Mutations in a minibinder against an Acinetobacter META domain-containing protein

The target is a META domain-containing protein from Acinetobacter, possibly a single domain of it.

Target sequence: MKIKIIILALLCTACHEKLLSVEETQKLLSQYIWSYTPPNNDIPIELTFKDNQLGAYVSCNYMGGTYKVIEQKIMIPIFFGDAQACAPHIMRQEHFIKMFFLQPIPFKITSRSSNNPKLIFQKEKQEYIFVGTKLSHKNKS

Starting binder sequence: PPPSRDDRFMDRNSEYVREAKEILREVLASEAARALTDEEIQALRDFIRNDYKPGGFDQQGLKELIELLREQGADDLAEQLEELERKFNQ

Co-folded model of the target and the binder:
């Protein structure tokens, strides 16, 4: 009876990727451009994180807002952006990402040691996998 | 070299958020704030302080606030929030 909990914890592979603190999560998010290409479109959705800001871009309008990590979710109280008219398939993608962030959205970051970690969102029984590409080192001008 | 695409967007986001917070502080100081519940006032304070919470001030709350400001005769504050939305949707 007294051994069961310890054995179960040792068998949990997900426990080897420790939960990050909010600060660690935000630092990790900020190091990459996170890209997801939906199956029915060839233009990726790119997410960037800097300080407390999330940016989203689908080749036309810049969108986003201030984000917070809370209870393993990303929350963006006000998601705003430019409203330039774009090609219809781009505007569908922009609408998708706006609807994507309407509510706090559960996420996890896997493969954190690789060159291309994965930012995975759970929405409406689907996973959305954004692949991270490392940002270049930025020099001050 | 000019700032990257992402840097320019992040600058615009920061400007929008800063200006929105300034107007929201004026709302809290105005007579129209009497029409807000204690929970609504706290939600605005939390947003201004970057202490975002589930069920707090969000995009729907902003739309409702603009309508409330018009109903309370605070047309100048409602117009400021609407103008901010137009400025950043060009």
């Amino acid at each position: 009876m007294k051994i069961k909990i310890i054995i179960l914890a040792l068998l949990c592979t997900a426990c080897h990727e420790k939960l990050l603190s909010v600060e660690e999560t935000q630092k990790l998010l900020s190091q990459y451009i996170w890209s997801y290409t939906p199956p029915n479109n060839d233009i990726p959705i790119e997410l960037t994180f800097k300080d407390n800001q999330l940016g989203a871009y689908v080749s036309c309008n810049y969108m986003g807002g201030t984000y917070k990590v809370i209870e393993q979710k990303i929350m963006i109280p006000i998601f705003f952006g430019d409203a330039q008219a774009c090609a219809p398939h781009i505007m569908r993608q922009e609408h998708f990402i706006k609807m994507f962030f309407l509510q706090p959205i559960p996420f996890k970051i896997t493969s954190r040691s690789s060159n291309n970690p994965k930012l995975i969102f759970q929405k409406e029984k689907q996973e959305y996998i954004f692949v991270g590409t490392k940002l270049s080192h930025k020099n001050k001008s | 070299p000019p700032p990257s695409r992402d840097d320019r967007f992040m600058d615009r986001n920061s400007e929008y958020v800063r200006e929105a917070k300034e107007i929201l502080r004026e709302v809290l100081a105005s007579e129209a704030a009497r029409a807000l519940t204690d929970e609504e006032i706290q939600a605005l304070r939390d947003f201004i302080r970057n202490d975002y919470k589930p069920g707090g001030f969000d995009q729907q709350g902003l739309k409702e606030l603009i309508e409330l400001l018009r109903e309370q005769g605070a047309d100048d504050l409602a117009e400021q929030l609407e103008e901010l939305e137009r400025k950043f949707n060009q």

All structures and outcomes here are computed rather than measured, with each effect judged by comparing predicted interfaces.

1. The first variant changes M to F at position 10, in the binder's first helix, where methionine lies against target T48, K50 and Q53. Following this mutation, predicted binding is greatly enhanced. The ring keeps those contacts and adds target L54 and G55, while binder N13 gains a hydrogen bond to target T66. A broad, rigid ring probably covers these strands better than a flexible chain. This variant becomes the parent.

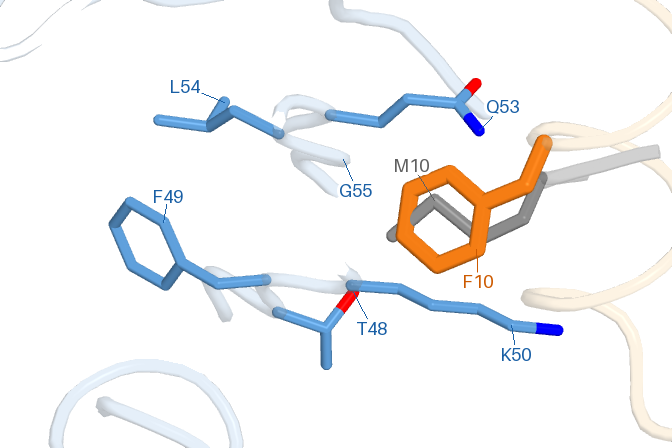
M to F at position 10 beside target T48, K50, Q53, L54 and G55, with the old side chain gray, the new one orange and the target's residues blue. Here and below, any dashes link polar atoms that lie close in one sampled model; the description keeps to bonds found in a majority of the models.

2. Next is D to F at position 58, a loop residue resting on target P77. In this model, the mutation appears to leave the binder far worse at binding, so the parent stays. The ring spreads over target M75 to P77 and L102 to P104, but binder F9 loses target F80 and binder F10 loses target T48. Making room for it may unseat the first helix.

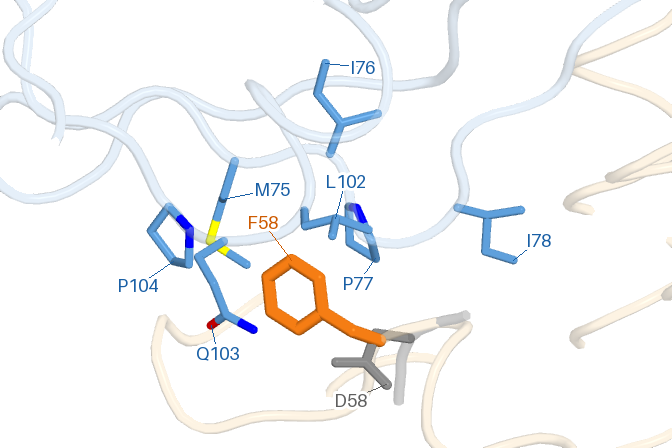
D to F at position 58, with target M75 to I78 and L102 to P104.

3. Y to P at position 16 replaces a first-helix ring that touches target I78 and F80. The model expects binding to fall sharply, and Y16 is kept. The variant cannot be placed reliably on the target. Proline removes the ring and lacks the backbone NH a helix uses for hydrogen bonding, so both packing and fold may suffer.

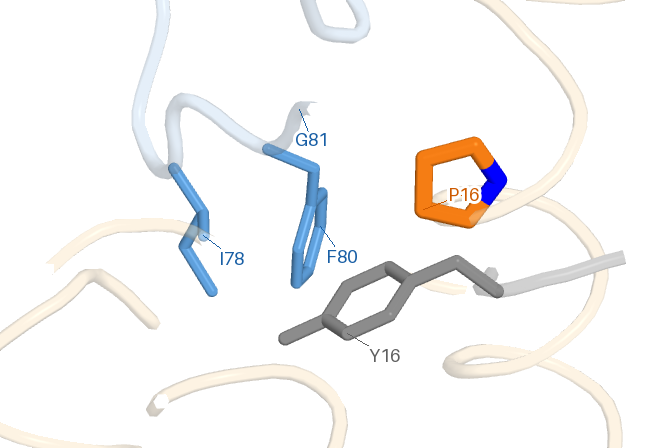
Y to P at position 16, near target I78, F80 and G81.

4. N to H at position 50 alters a loop residue with no consistent target contact. Set against the parent, this variant is predicted to be a stronger binder. Histidine lies against target N52 and hydrogen bonds to it, and its backbone bonds to target K68. The larger polar side chain seems to bridge a gap that asparagine leaves open. H50 joins F10 in the parent.

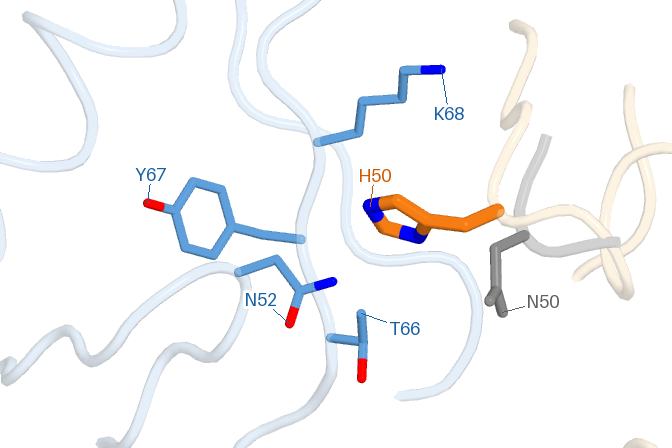
N to H at position 50, with target N52, T66, Y67 and K68.

5. F to R at position 47 swaps a third-helix ring that sits on target P77 and I78. The arginine form is predicted to perform far worse than the parent and is dropped. No dependable bound arrangement emerges. Those two target side chains are nonpolar and probably offer nothing to compensate for burying a charge.

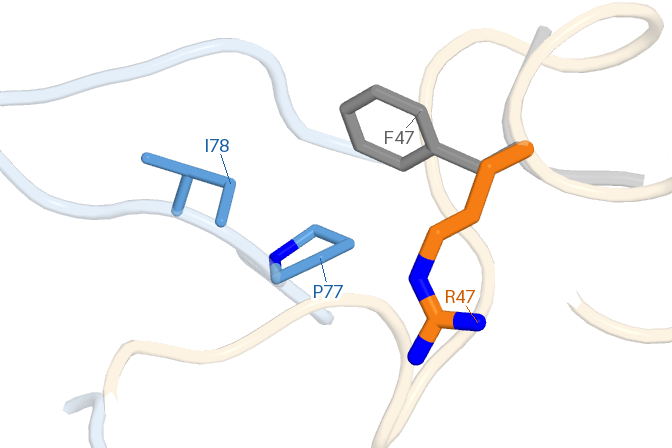
F to R at position 47, overlaid on the parent's pose beside target P77 and I78.

6. R to W at position 5 changes a first-helix residue that bonds to the backbone of target S30 and touches target T48, L135 and the like-charged K50. The modelled result is a loss in affinity, so R5 stays. Tryptophan hydrogen bonds to target T48 and meets G55, Y57 and Y62, while binder P2 leaves target S136. The new packing apparently does not repay what is lost, even with the charge repulsion gone.

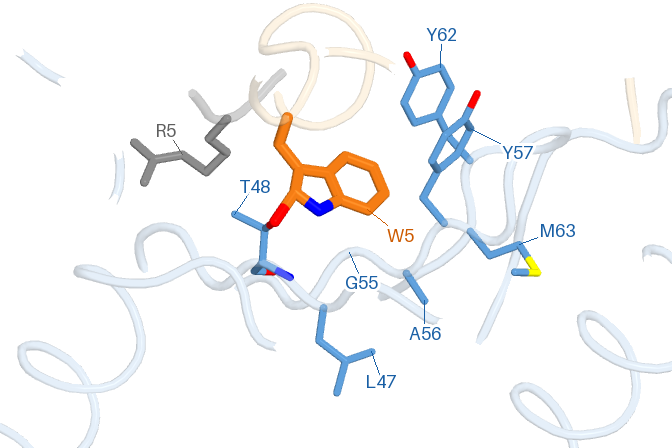
R to W at position 5, among target T48, G55, Y57 and Y62.

7. D to E at position 58 lengthens the loop acid beside target P77 by one methylene. After this mutation, computed binding is greatly reduced, and D58 remains. Glutamate only grazes target P77 and I78, the binder shifts, and its R5 loses target S30 and T48. Since phenylalanine also fares badly here, the position probably has little tolerance for extra size, even at the same charge.

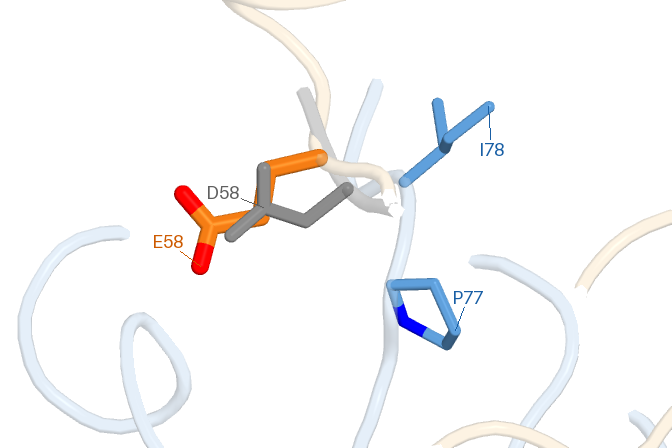
D to E at position 58, next to target P77 and I78.

8. F to R at position 9 replaces a first-helix ring lying across target G55, Y62, M63, G64 and F80. In the model, this leaves the binder much poorer at binding, so F9 is retained. The variant's position on the target is uncertain. Glycines leave a strand's backbone exposed, which likely suits a flat ring better than a flexible, charged chain.

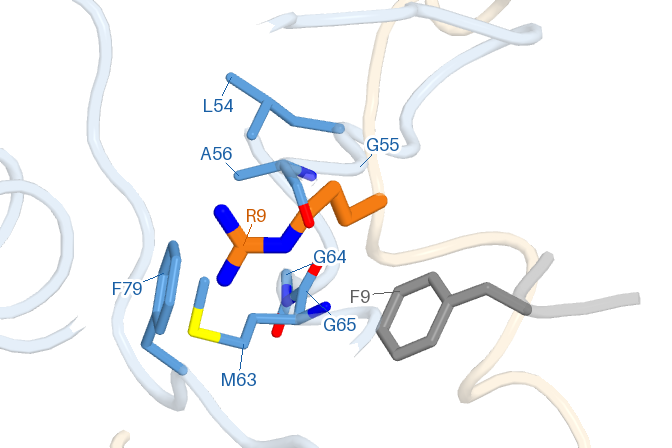
F to R at position 9, overlaid on the parent's pose near target G55, M63, G64 and F79.

9. F to E at position 10 puts an acid in place of the ring covering target T48 to K50 and Q53 to G55. Binding is expected to drop steeply, and the parent is unchanged. The model settles on no trustworthy complex. Target K50 could in principle pair with glutamate, but covering the strands appears to matter more.

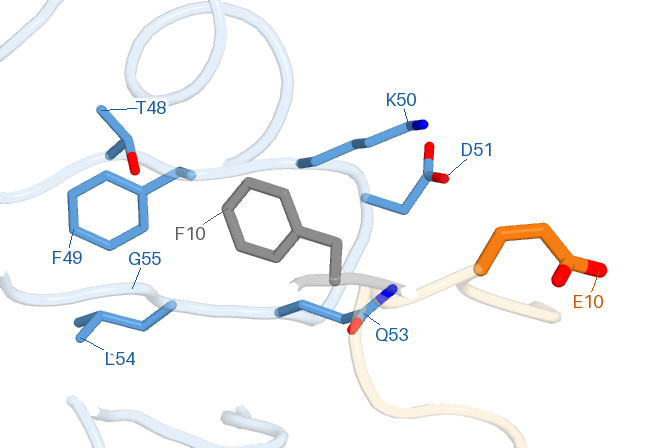
F to E at position 10, overlaid on the parent's pose by target T48 to D51 and Q53 to G55.

10. N to R at position 89, in the fifth helix, replaces a residue that touches target F80 and bonds to the backbone of target G81. Compared with the parent, this variant is a weaker predicted binder and is set aside. Arginine merely brushes target D82 and A83, forming no salt bridge. The short amide is probably better sized to reach that backbone.

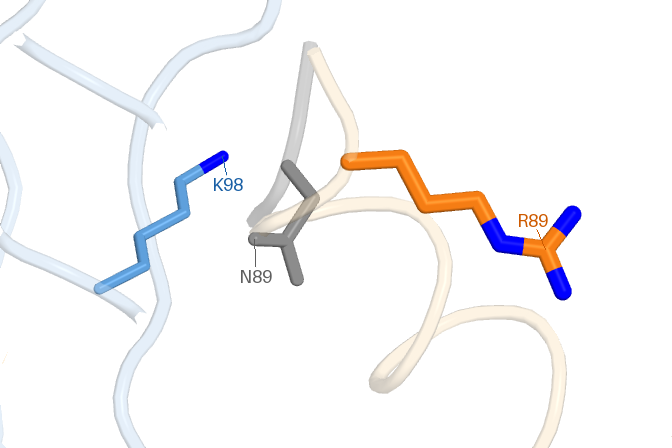
N to R at position 89, with the parent overlaid on the variant's pose and target K98 drawn.

11. S to Y at position 4 enlarges a loop residue that only skims target I33, L135 and S136. The tyrosine form performs on a par with the parent in the prediction, and S4 stays. The ring does reach target T48, but this contact at the edge of the interface seems to add little.

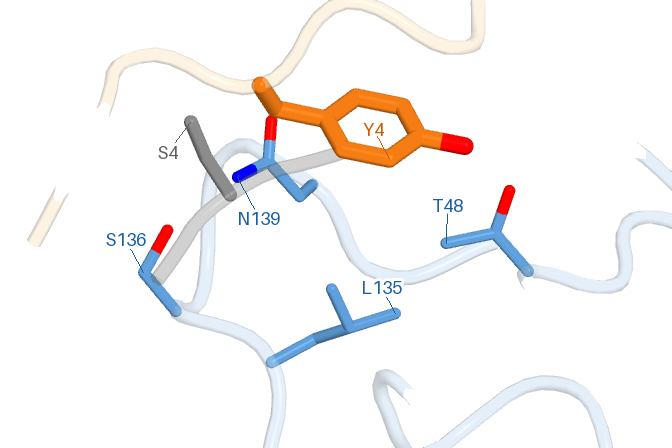
S to Y at position 4, with target T48, L135, S136 and N139.

12. Y to F at position 52 removes the hydroxyl from a loop ring nestled against target T66, K68, M75 and P77. The computed result is a large loss in affinity, so Y52 is kept. Phenylalanine holds those contacts and adds target Y67, so local packing does not explain the result. Binder N13 loses its bond to target T66, and binder F9 and F10 lose some packing, which suggests an indirect effect.

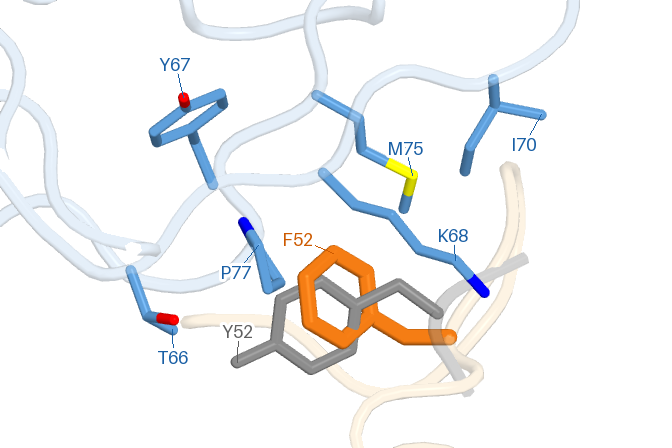
Y to F at position 52, among target T66, Y67, K68, M75 and P77.

13. P to T at position 3 changes a loop residue that touches target I33 and T133 and shares a backbone hydrogen bond with target S136. Following the mutation, predicted binding is essentially unaltered, and the parent stands. Threonine makes no lasting contact, while binder P2 and R5 find other partners. The binder's tip appears to be loosely held.

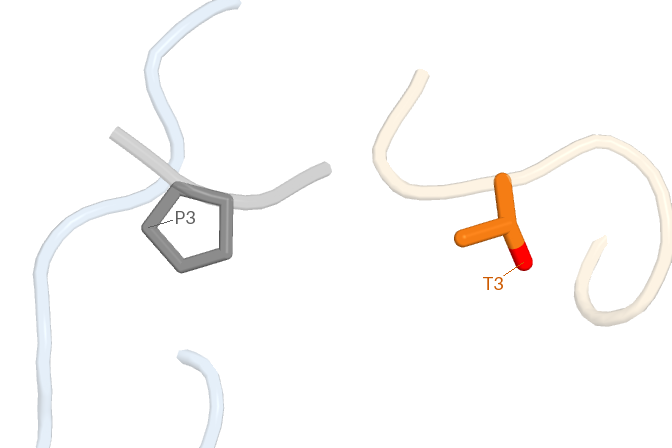
P to T at position 3, with the parent overlaid on the variant's pose and no target residue near enough to draw.

14. F to R at position 10 puts a positive charge where the ring spans target T48 to K50 and Q53 to G55. In this model, the binder comes out far worse at binding, so F10 stays. The binder shifts, and arginine touches only target K50, a like charge. Repulsion may contribute, but glutamate also does badly, so loss of nonpolar packing is the likelier common cause.

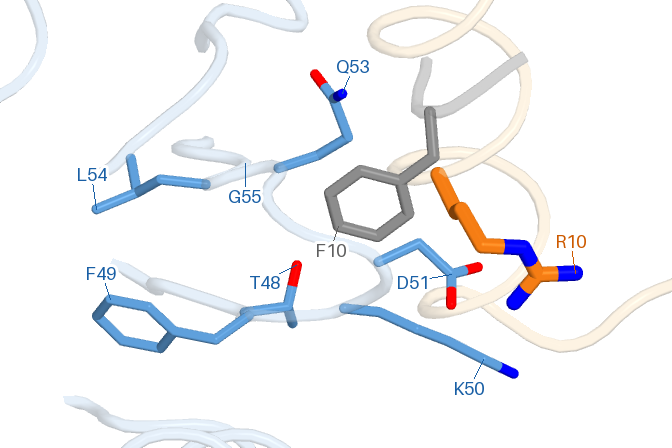
F to R at position 10, beside target T48, K50, Q53 and G55.

15. V to M at position 17 lengthens a first-helix residue that scarcely reaches target T66. The model expects binding to rise, and M17 goes into the parent. Methionine settles against that threonine, while binder R5 moves onto target Y57 and Y62. The longer chain probably fills a gap, and methionine generally suits a helix better than β-branched valine.

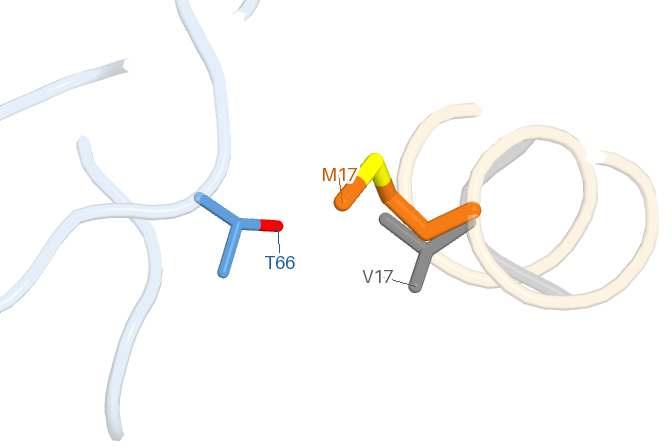
V to M at position 17, next to target T66.

16. D to W at position 7 replaces the first-helix acid that forms a salt bridge with target K50. Set against the parent, the variant is modelled as a weaker binder and is not kept. Tryptophan leans on the same lysine, but that packing seems a poor substitute for the charge pair. Binder F88 and Q90 also lose their contacts with target I78 and A83, respectively.

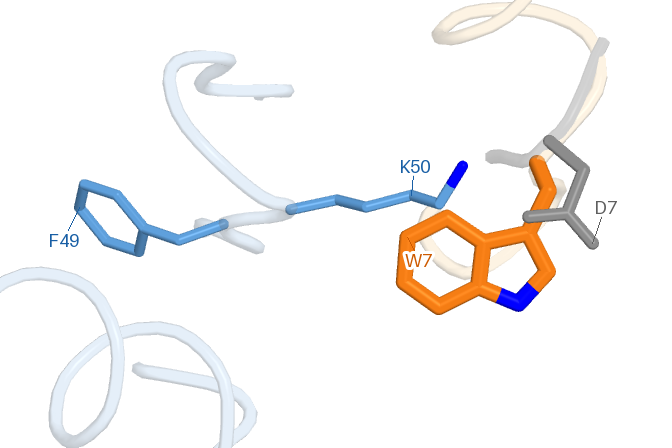
D to W at position 7, with target F49 and K50.

The best design overall is variant 15, which combines M to F at position 10, N to H at position 50 and V to M at position 17. Its interface is confidently modelled, and it is predicted to bind far better than the starting binder.

Final sequence: PPPSRDDRFFDRNSEYMREAKEILREVLASEAARALTDEEIQALRDFIRHDYKPGGFDQQGLKELIELLREQGADDLAEQLEELERKFNQ

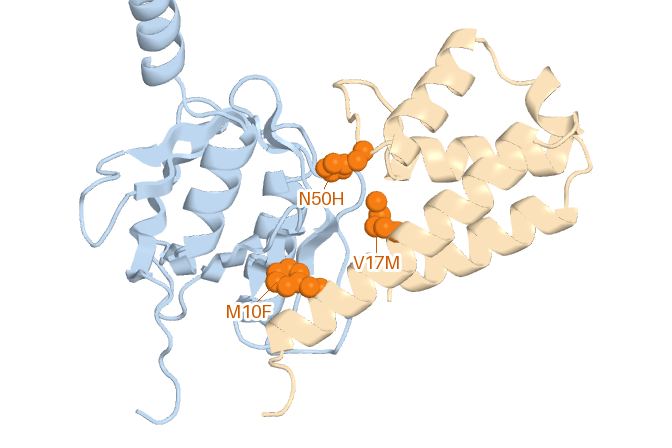
The final complex, with the target pale blue, the binder pale orange and the side chains that differ from the start as orange spheres.

The predictions favor a binder that covers this target's strands and neighboring loop with aromatic rings. Binder F9 lies over target Y62 to G64, and binder F10 over target T48, K50 and Q53 to G55. Binder Y16 meets target F80, binder F47 meets target P77 and I78, and binder Y52, with its hydroxyl intact, sits against target T66 to K68, M75 and P77.

Around those rings, they favor side chains matched in reach and polarity: a long nonpolar M17 for target T66, a polar H50 ring for target N52 and K68, an acidic D7 for target K50 and a short D58 beside target P77. Binder R5 and N89 are each preferred to the one alternative tried.

They argue against arginine at binder positions 9 and 47, either charge at 10, proline at 16 and larger side chains at 58. The changes at positions 3 and 4 make little predicted difference, and the rings tried at 5, 7 and 58 show that extra bulk can lower expected affinity even when it creates new packing.